Side-chain replacements in a minibinder against a Deinococcus transcriptional regulator

The starting design was a 69-residue minibinder that sat with its second and third helices against a largely helical surface of its target, a helix-turn-helix transcriptional regulator from Deinococcus. Nothing was measured experimentally: all structures and effects on binding were predicted by computation.

Target sequence: MPRPRKTPLPKEASASRLKFAGQLRAERRRQGLTLEDLAERSGLTWSYISQVERGIRNISIDNQDALARGLGVELRDLL

Starting binder sequence: GPEGEELLSDEELERYVSMLADYVARHGMSPQRAFIHLVDEEDDEFAGALEAHEQQILRTHDRRVRAAQ

Predicted structure:
Amino acid sequence: MPRPRKTPLPKEASASRLKFAGQLRAERRRQGLTLEDLAERSGLTWSYISQVERGIRNISIDNQDALARGLGVELRDLL
Amino acid sequence: GPEGEELLSDEELERYVSMLADYVARHGMSPQRAFIHLVDEEDDEFAGALEAHEQQILRTHDRRVRAAQ
């Protein structure tokens, strides 16, 4: 068979995306916050945060900053 | 290719809607809020399945509740 037709695939998660995802979830859960709590604090939706924490969503630097501020930590602490 | 969303079987849908209804009953919170807790409490793979079918699950629960009133 010839090579399959090229289809755009989701880009593999970078090490930085995975690190942020894991650190974000760990810190949120350490503080006892629900996804809804962090959503309210950050101005992002709970669904967006869930996808970020599972490492399946690329996120802008501004959204990373909003999440860090919602947790009351510095962004570098999540990288 | 066409949207390749995985559709829930009737059995899966019944299971997820029952889990949601049980959570609502045990905790006395809205179905929307209960759904968020289910997603957060489950392992990543199951949570992903719940989130991918959020509207189907919530609408089915709502129809069931309305039918019971």

On binder helix 2, Phe35, Ile36 and Val39 gathered around target Trp46, with Ile36 also resting against target Leu35 and Glu36. Binder Arg33 formed a salt bridge with that glutamate. Binder Asp40 paired with target Arg28 and Arg29, made a backbone hydrogen bond to Arg29, touched Leu35 and lay near the like charge of target Glu53. On binder helix 3, Asp44 paired with target Arg25 and leaned on target Arg54. Binder Glu51 made polar contacts with target Ser47, Ser50 and Arg54, while binder Glu54 lay against target Trp46. Each mutant was made from, and compared with, the best design so far, here called the template.

1. The replacement H37T left the modelled interaction about as strong as before. Binder His37, on helix 2, had only grazed Thr34 in a target loop, and the shorter threonine found no lasting contact. Although the binder shifted on the target, the histidine's light touch seemed to have contributed little. The starting design remained the template.

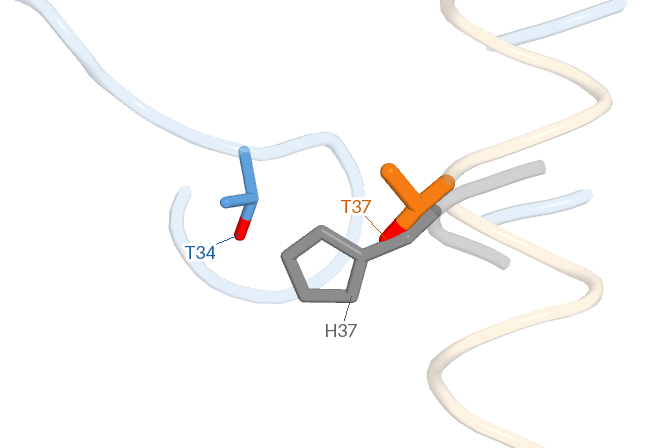
H37T beside target Thr34, with the old side chain in gray, the new one in orange and the target in blue. The close-ups each come from a single predicted structure, whose polar contacts are dashed; a bond that most other predictions lack is treated as absent in the text.

2. With I36Y, the modelled interaction became much weaker. Binder Ile36 had fitted against target Leu35, Glu36 and Trp46, whereas the tyrosine mutant could not be placed reliably on the target. A long aromatic side chain ending in a hydroxyl probably did not suit the space occupied by the compact, branched isoleucine.

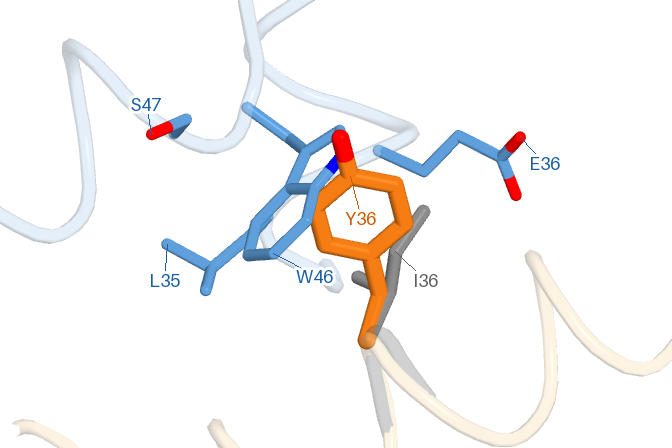
I36Y laid onto the template's pose, with target Leu35, Glu36, Trp46 and Ser47.

3. I36W, at the same helix 2 position, also weakened the modelled interaction greatly. No dependable arrangement emerged to take the place of the isoleucine's packing against target Leu35, Glu36 and Trp46. Tryptophan offered ample nonpolar surface, so the result suggested that hydrophobicity could not make up for an unsuitable shape.

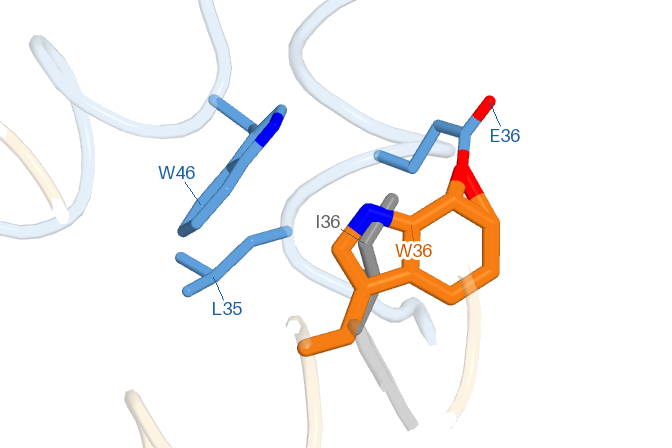
I36W shown with target Leu35, Glu36 and Trp46.

4. On helix 3, E51T made the modelled interaction much weaker. Binder Glu51 had hydrogen-bonded to target Ser47 and Ser50 and formed a salt bridge with target Arg54; with threonine, the binder's position became uncertain. Threonine, short and branched at its beta carbon, may have both failed to reach the target and strained the helix.

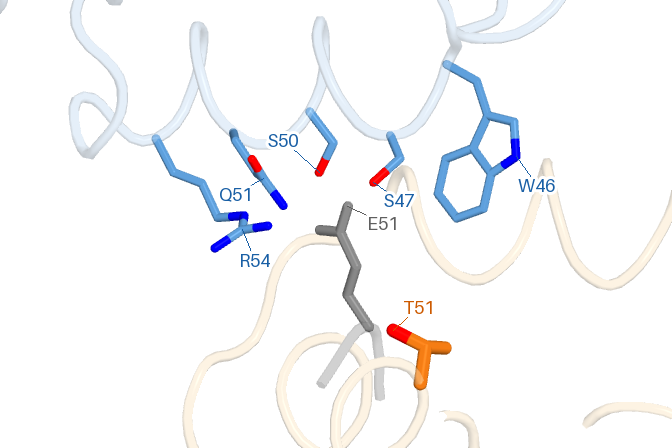
E51T superimposed on the template's pose, near target Trp46, Ser47, Ser50, Gln51 and Arg54.

5. The modelled interaction was weaker with E51Y, and the template again stayed as it was. The mutant gave up the carboxylate that had engaged the target's serines and Arg54, and its placement was too uncertain for new contacts to be assigned. Tyrosine had more reach than threonine, which might explain the smaller loss, but its rigid ring may have fitted this surface poorly.

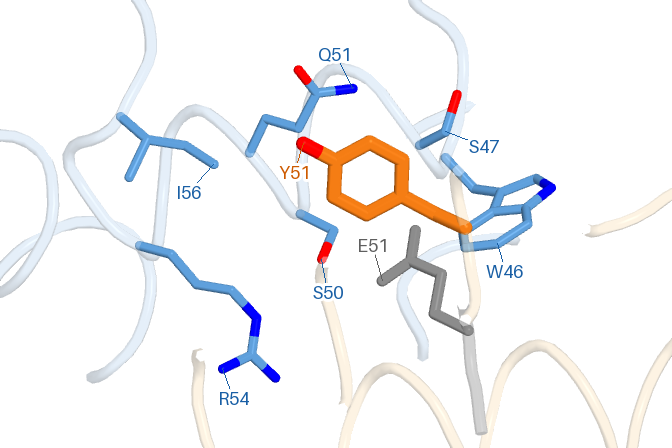
E51Y among target Trp46, Ser47, Ser50, Gln51, Arg54 and Ile56.

6. G48D produced no appreciable change in the modelled interaction. Binder Gly48, on helix 3, had scarcely met target Arg54, whereas the aspartate formed a salt bridge with it, and binder Ala47 came to rest on the same arginine. The cost of removing water from the charged groups may have offset these added contacts. The replacement was not kept.

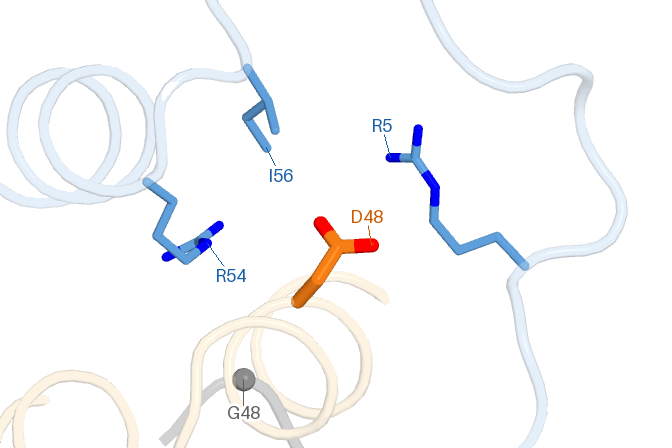
G48D with target Arg5, Arg54 and Ile56.

7. E51L strengthened the modelled interaction, and this mutant became the template. In place of the glutamate's hydrogen bonds and salt bridge, binder Leu51 packed against target Trp46 and Ser47. Elsewhere, binder Val39 gained a backbone hydrogen bond to target Arg54. Binder Asp40 gained a salt bridge and a backbone hydrogen bond with target Arg25, while losing its backbone bond to target Arg29. Leucine plausibly combined a good nonpolar fit beside the tryptophan with a stronger preference for helices than threonine or tyrosine had, although the adjustments along helix 2 may also have contributed.

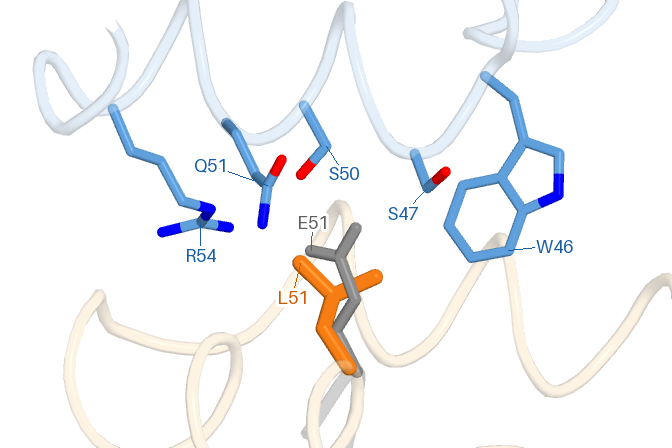
E51L alongside target Trp46, Ser47, Ser50, Gln51 and Arg54.

8. A much weaker modelled interaction followed from I36A. Alanine removed most of the side chain that had lain against target Leu35, Glu36 and Trp46, and the binder no longer had a well-defined position. Taken with the aromatic mutants, this suggested that the site could be underfilled as well as overfilled.

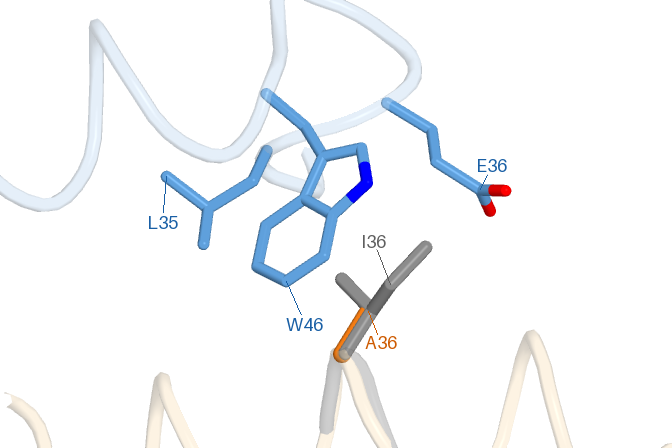
I36A placed on the template's pose, with target Leu35, Glu36 and Trp46.

9. E54V sharply weakened the modelled interaction. In this template, binder Glu54 on helix 3 only brushed target Trp46, yet the valine mutant yielded no trustworthy bound arrangement. So slight a contact did not explain so large a loss. Valine's lower preference for helices, or the removal of a negative charge, may have been responsible.

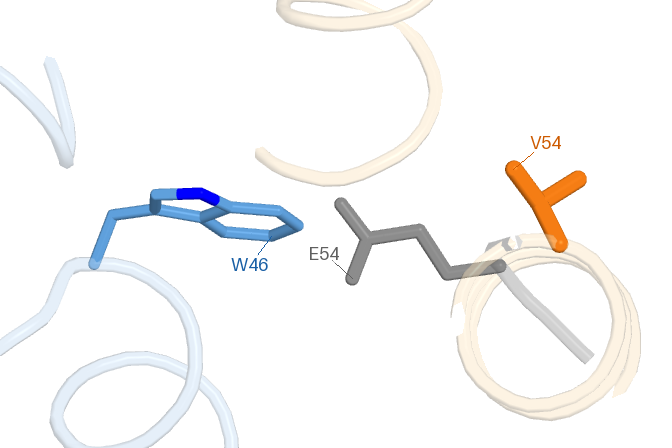
E54V overlaid on the template's pose, next to target Trp46.

10. With F46I, the modelled interaction grew stronger, and the replacement joined E51L in the template. Neither the old phenylalanine nor the new isoleucine at this position of binder helix 3 kept up any contact with the target, so the contacts offered no explanation. An indirect effect on how the binder's own helices packed together was one possibility.

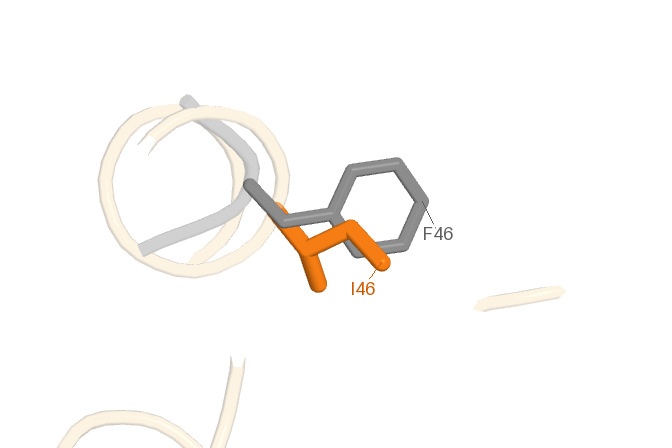
F46I on the binder, with no target residue near enough to be drawn.

11. E54Y gave a weaker modelled interaction than the template did. The faint contact between binder Glu54 and target Trp46 disappeared, and the tyrosine established none of its own, so an aromatic ring was not enough to engage the tryptophan from here. As with valine, the loss hinted that the glutamate mattered through its charge or its support of the helix.

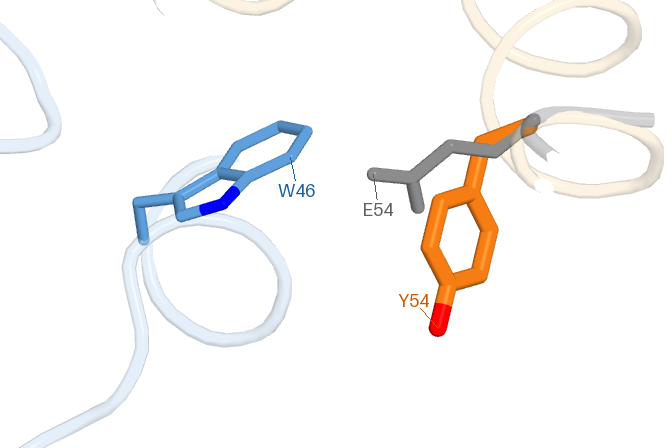
E54Y shown with target Trp46.

12. On helix 2, V39I left the modelled interaction far weaker. Binder Ile39 retained the valine's packing against target Trp46 and its backbone hydrogen bond to target Arg54, and binder Leu51 even gained a contact with target Gln51. The contacts therefore did not account for the outcome. The extra carbon may have crowded an already close fit.

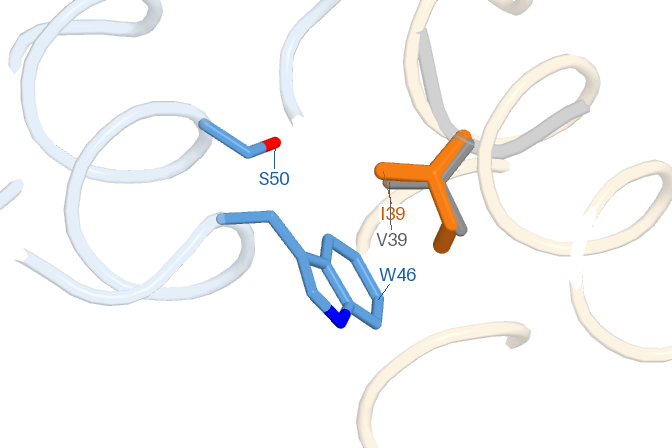
V39I beside target Trp46 and Ser50.

13. The modelled interaction became much weaker with I36L. Leucine matched isoleucine in size and nonpolar character, but where binder Ile36 had nestled against target Leu35, Glu36 and Trp46, the mutant had no reliable placement. Since larger, smaller and equally sized side chains had all fared badly, the site appeared to depend on the particular branching of isoleucine.

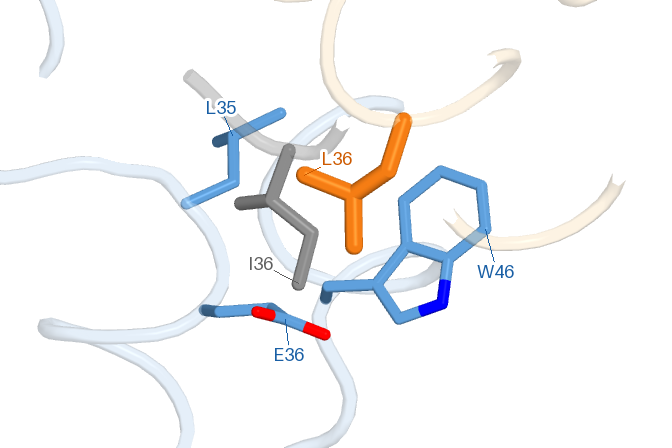
I36L with target Leu35, Glu36 and Trp46.

14. H37R made the modelled interaction stronger and was carried forward with E51L and F46I. Whereas the histidine had hardly reached target Thr34, binder Arg37 lay against it and formed a salt bridge with target Glu36. Length and positive charge probably worked together, with the arginine's stem providing packing and its tip meeting the carboxylate. Threonine, which had made no real difference here, offered neither property.

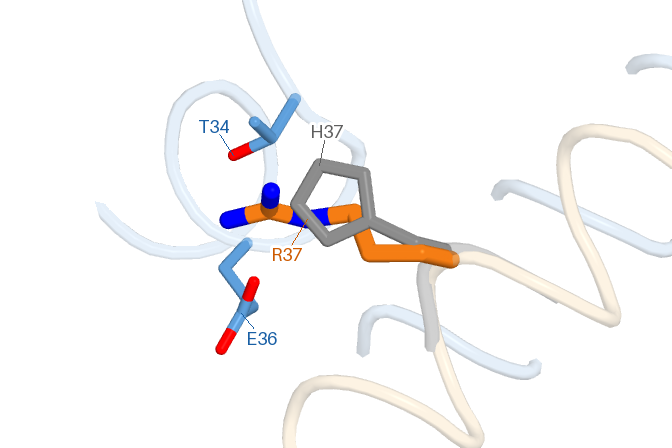
H37R next to target Thr34 and Glu36.

15. After G1S, the modelled interaction was essentially unchanged, and the template was retained. The position lay in a loop at the binder's amino terminus, where neither glycine nor serine made persistent contact with the target. A small polar addition there presumably had little to act on.

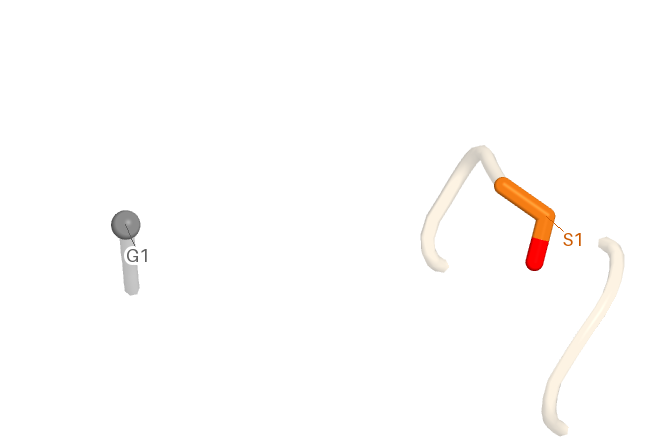
G1S, with the template binder laid onto the mutant's pose and no target residue close enough to be drawn.

16. D40R greatly weakened the modelled interaction. In the template, binder Asp40 on helix 2 formed salt bridges with target Arg25, Arg28 and Arg29, made backbone hydrogen bonds to target Arg25 and Arg54, and rested on target Leu35. The arginine mutant could not be positioned with any certainty. A bulky positive side chain was probably repelled by the arginine cluster, outweighing any benefit from removing the like charge near target Glu53.

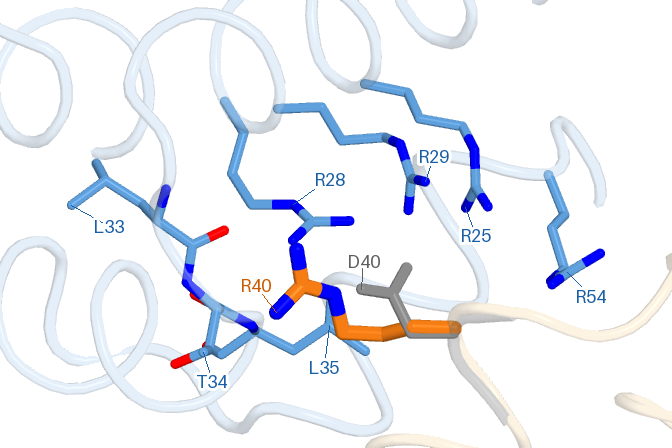
D40R laid onto the template's pose, with target residues including Arg25, Arg28, Arg29, Leu35 and Arg54.

17. The modelled interaction held about level with E42Q, which was not adopted. In a binder loop, Gln42 kept the backbone hydrogen bond that the glutamate had made to target Arg54, although binder Asp40 lost its own backbone bond to that residue. The negative charge at binder position 42 thus seemed dispensable.

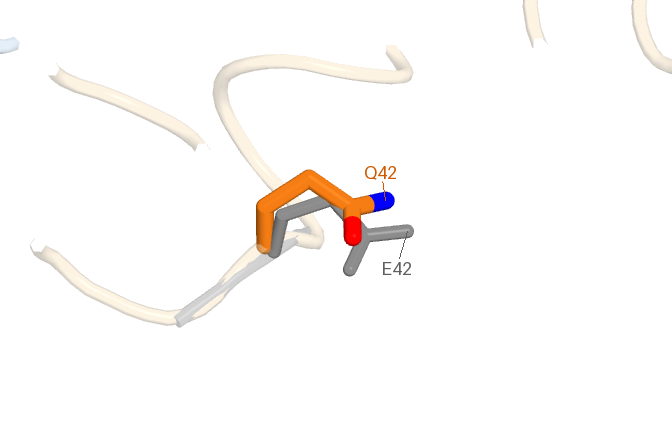
E42Q in close-up, with no target residue within drawing distance.

The best design overall was mutant 14, which combined H37R, F46I and E51L. Its modelled interaction was much stronger than that of the starting design, and its interface was predicted with confidence.

Final binder sequence: GPEGEELLSDEELERYVSMLADYVARHGMSPQRAFIRLVDEEDDEIAGALLAHEQQILRTHDRRVRAAQ

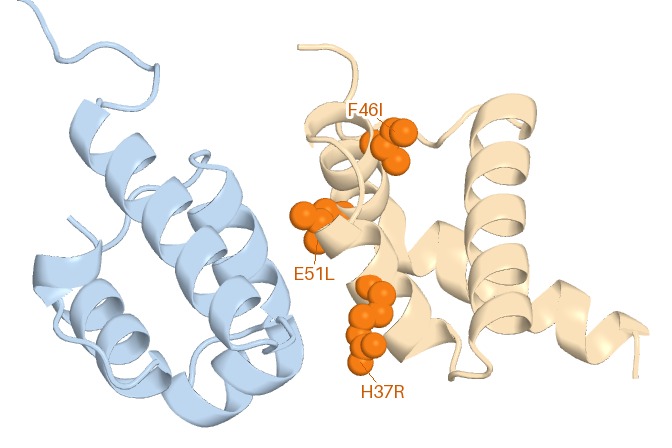
The whole final complex, with the target in pale blue, the binder in pale orange and the side chains that differ from the start as orange spheres.

Taken together, the predictions favored a binder that surrounded target Trp46 with closely fitted nonpolar side chains, supplied here by Phe35, Ile36, Val39 and Leu51. Shape appeared to count for much: isoleucine was preferred to every alternative tried at binder position 36, valine to isoleucine at 39, and leucine to glutamate, threonine or tyrosine at 51. Binder Phe35 was never varied. Around this patch the predictions favored complementary charges, with binder Asp40 facing target Arg25, Arg28 and Arg29, and a long, positive Arg37 reaching target Thr34 and Glu36. Target Arg54 was held by backbone hydrogen bonds involving binder Val39, Asp40 and Glu42, a salt bridge with binder Asp44 and packing from binder Ala47.

For reasons the contacts did not reveal, the predictions also preferred isoleucine at binder position 46 and glutamate at 54. They argued against resizing or rebranching the binder's Ile36, enlarging its Val39, reversing the charge of its Asp40, or putting the tested beta-branched or aromatic residues at its positions 51 and 54.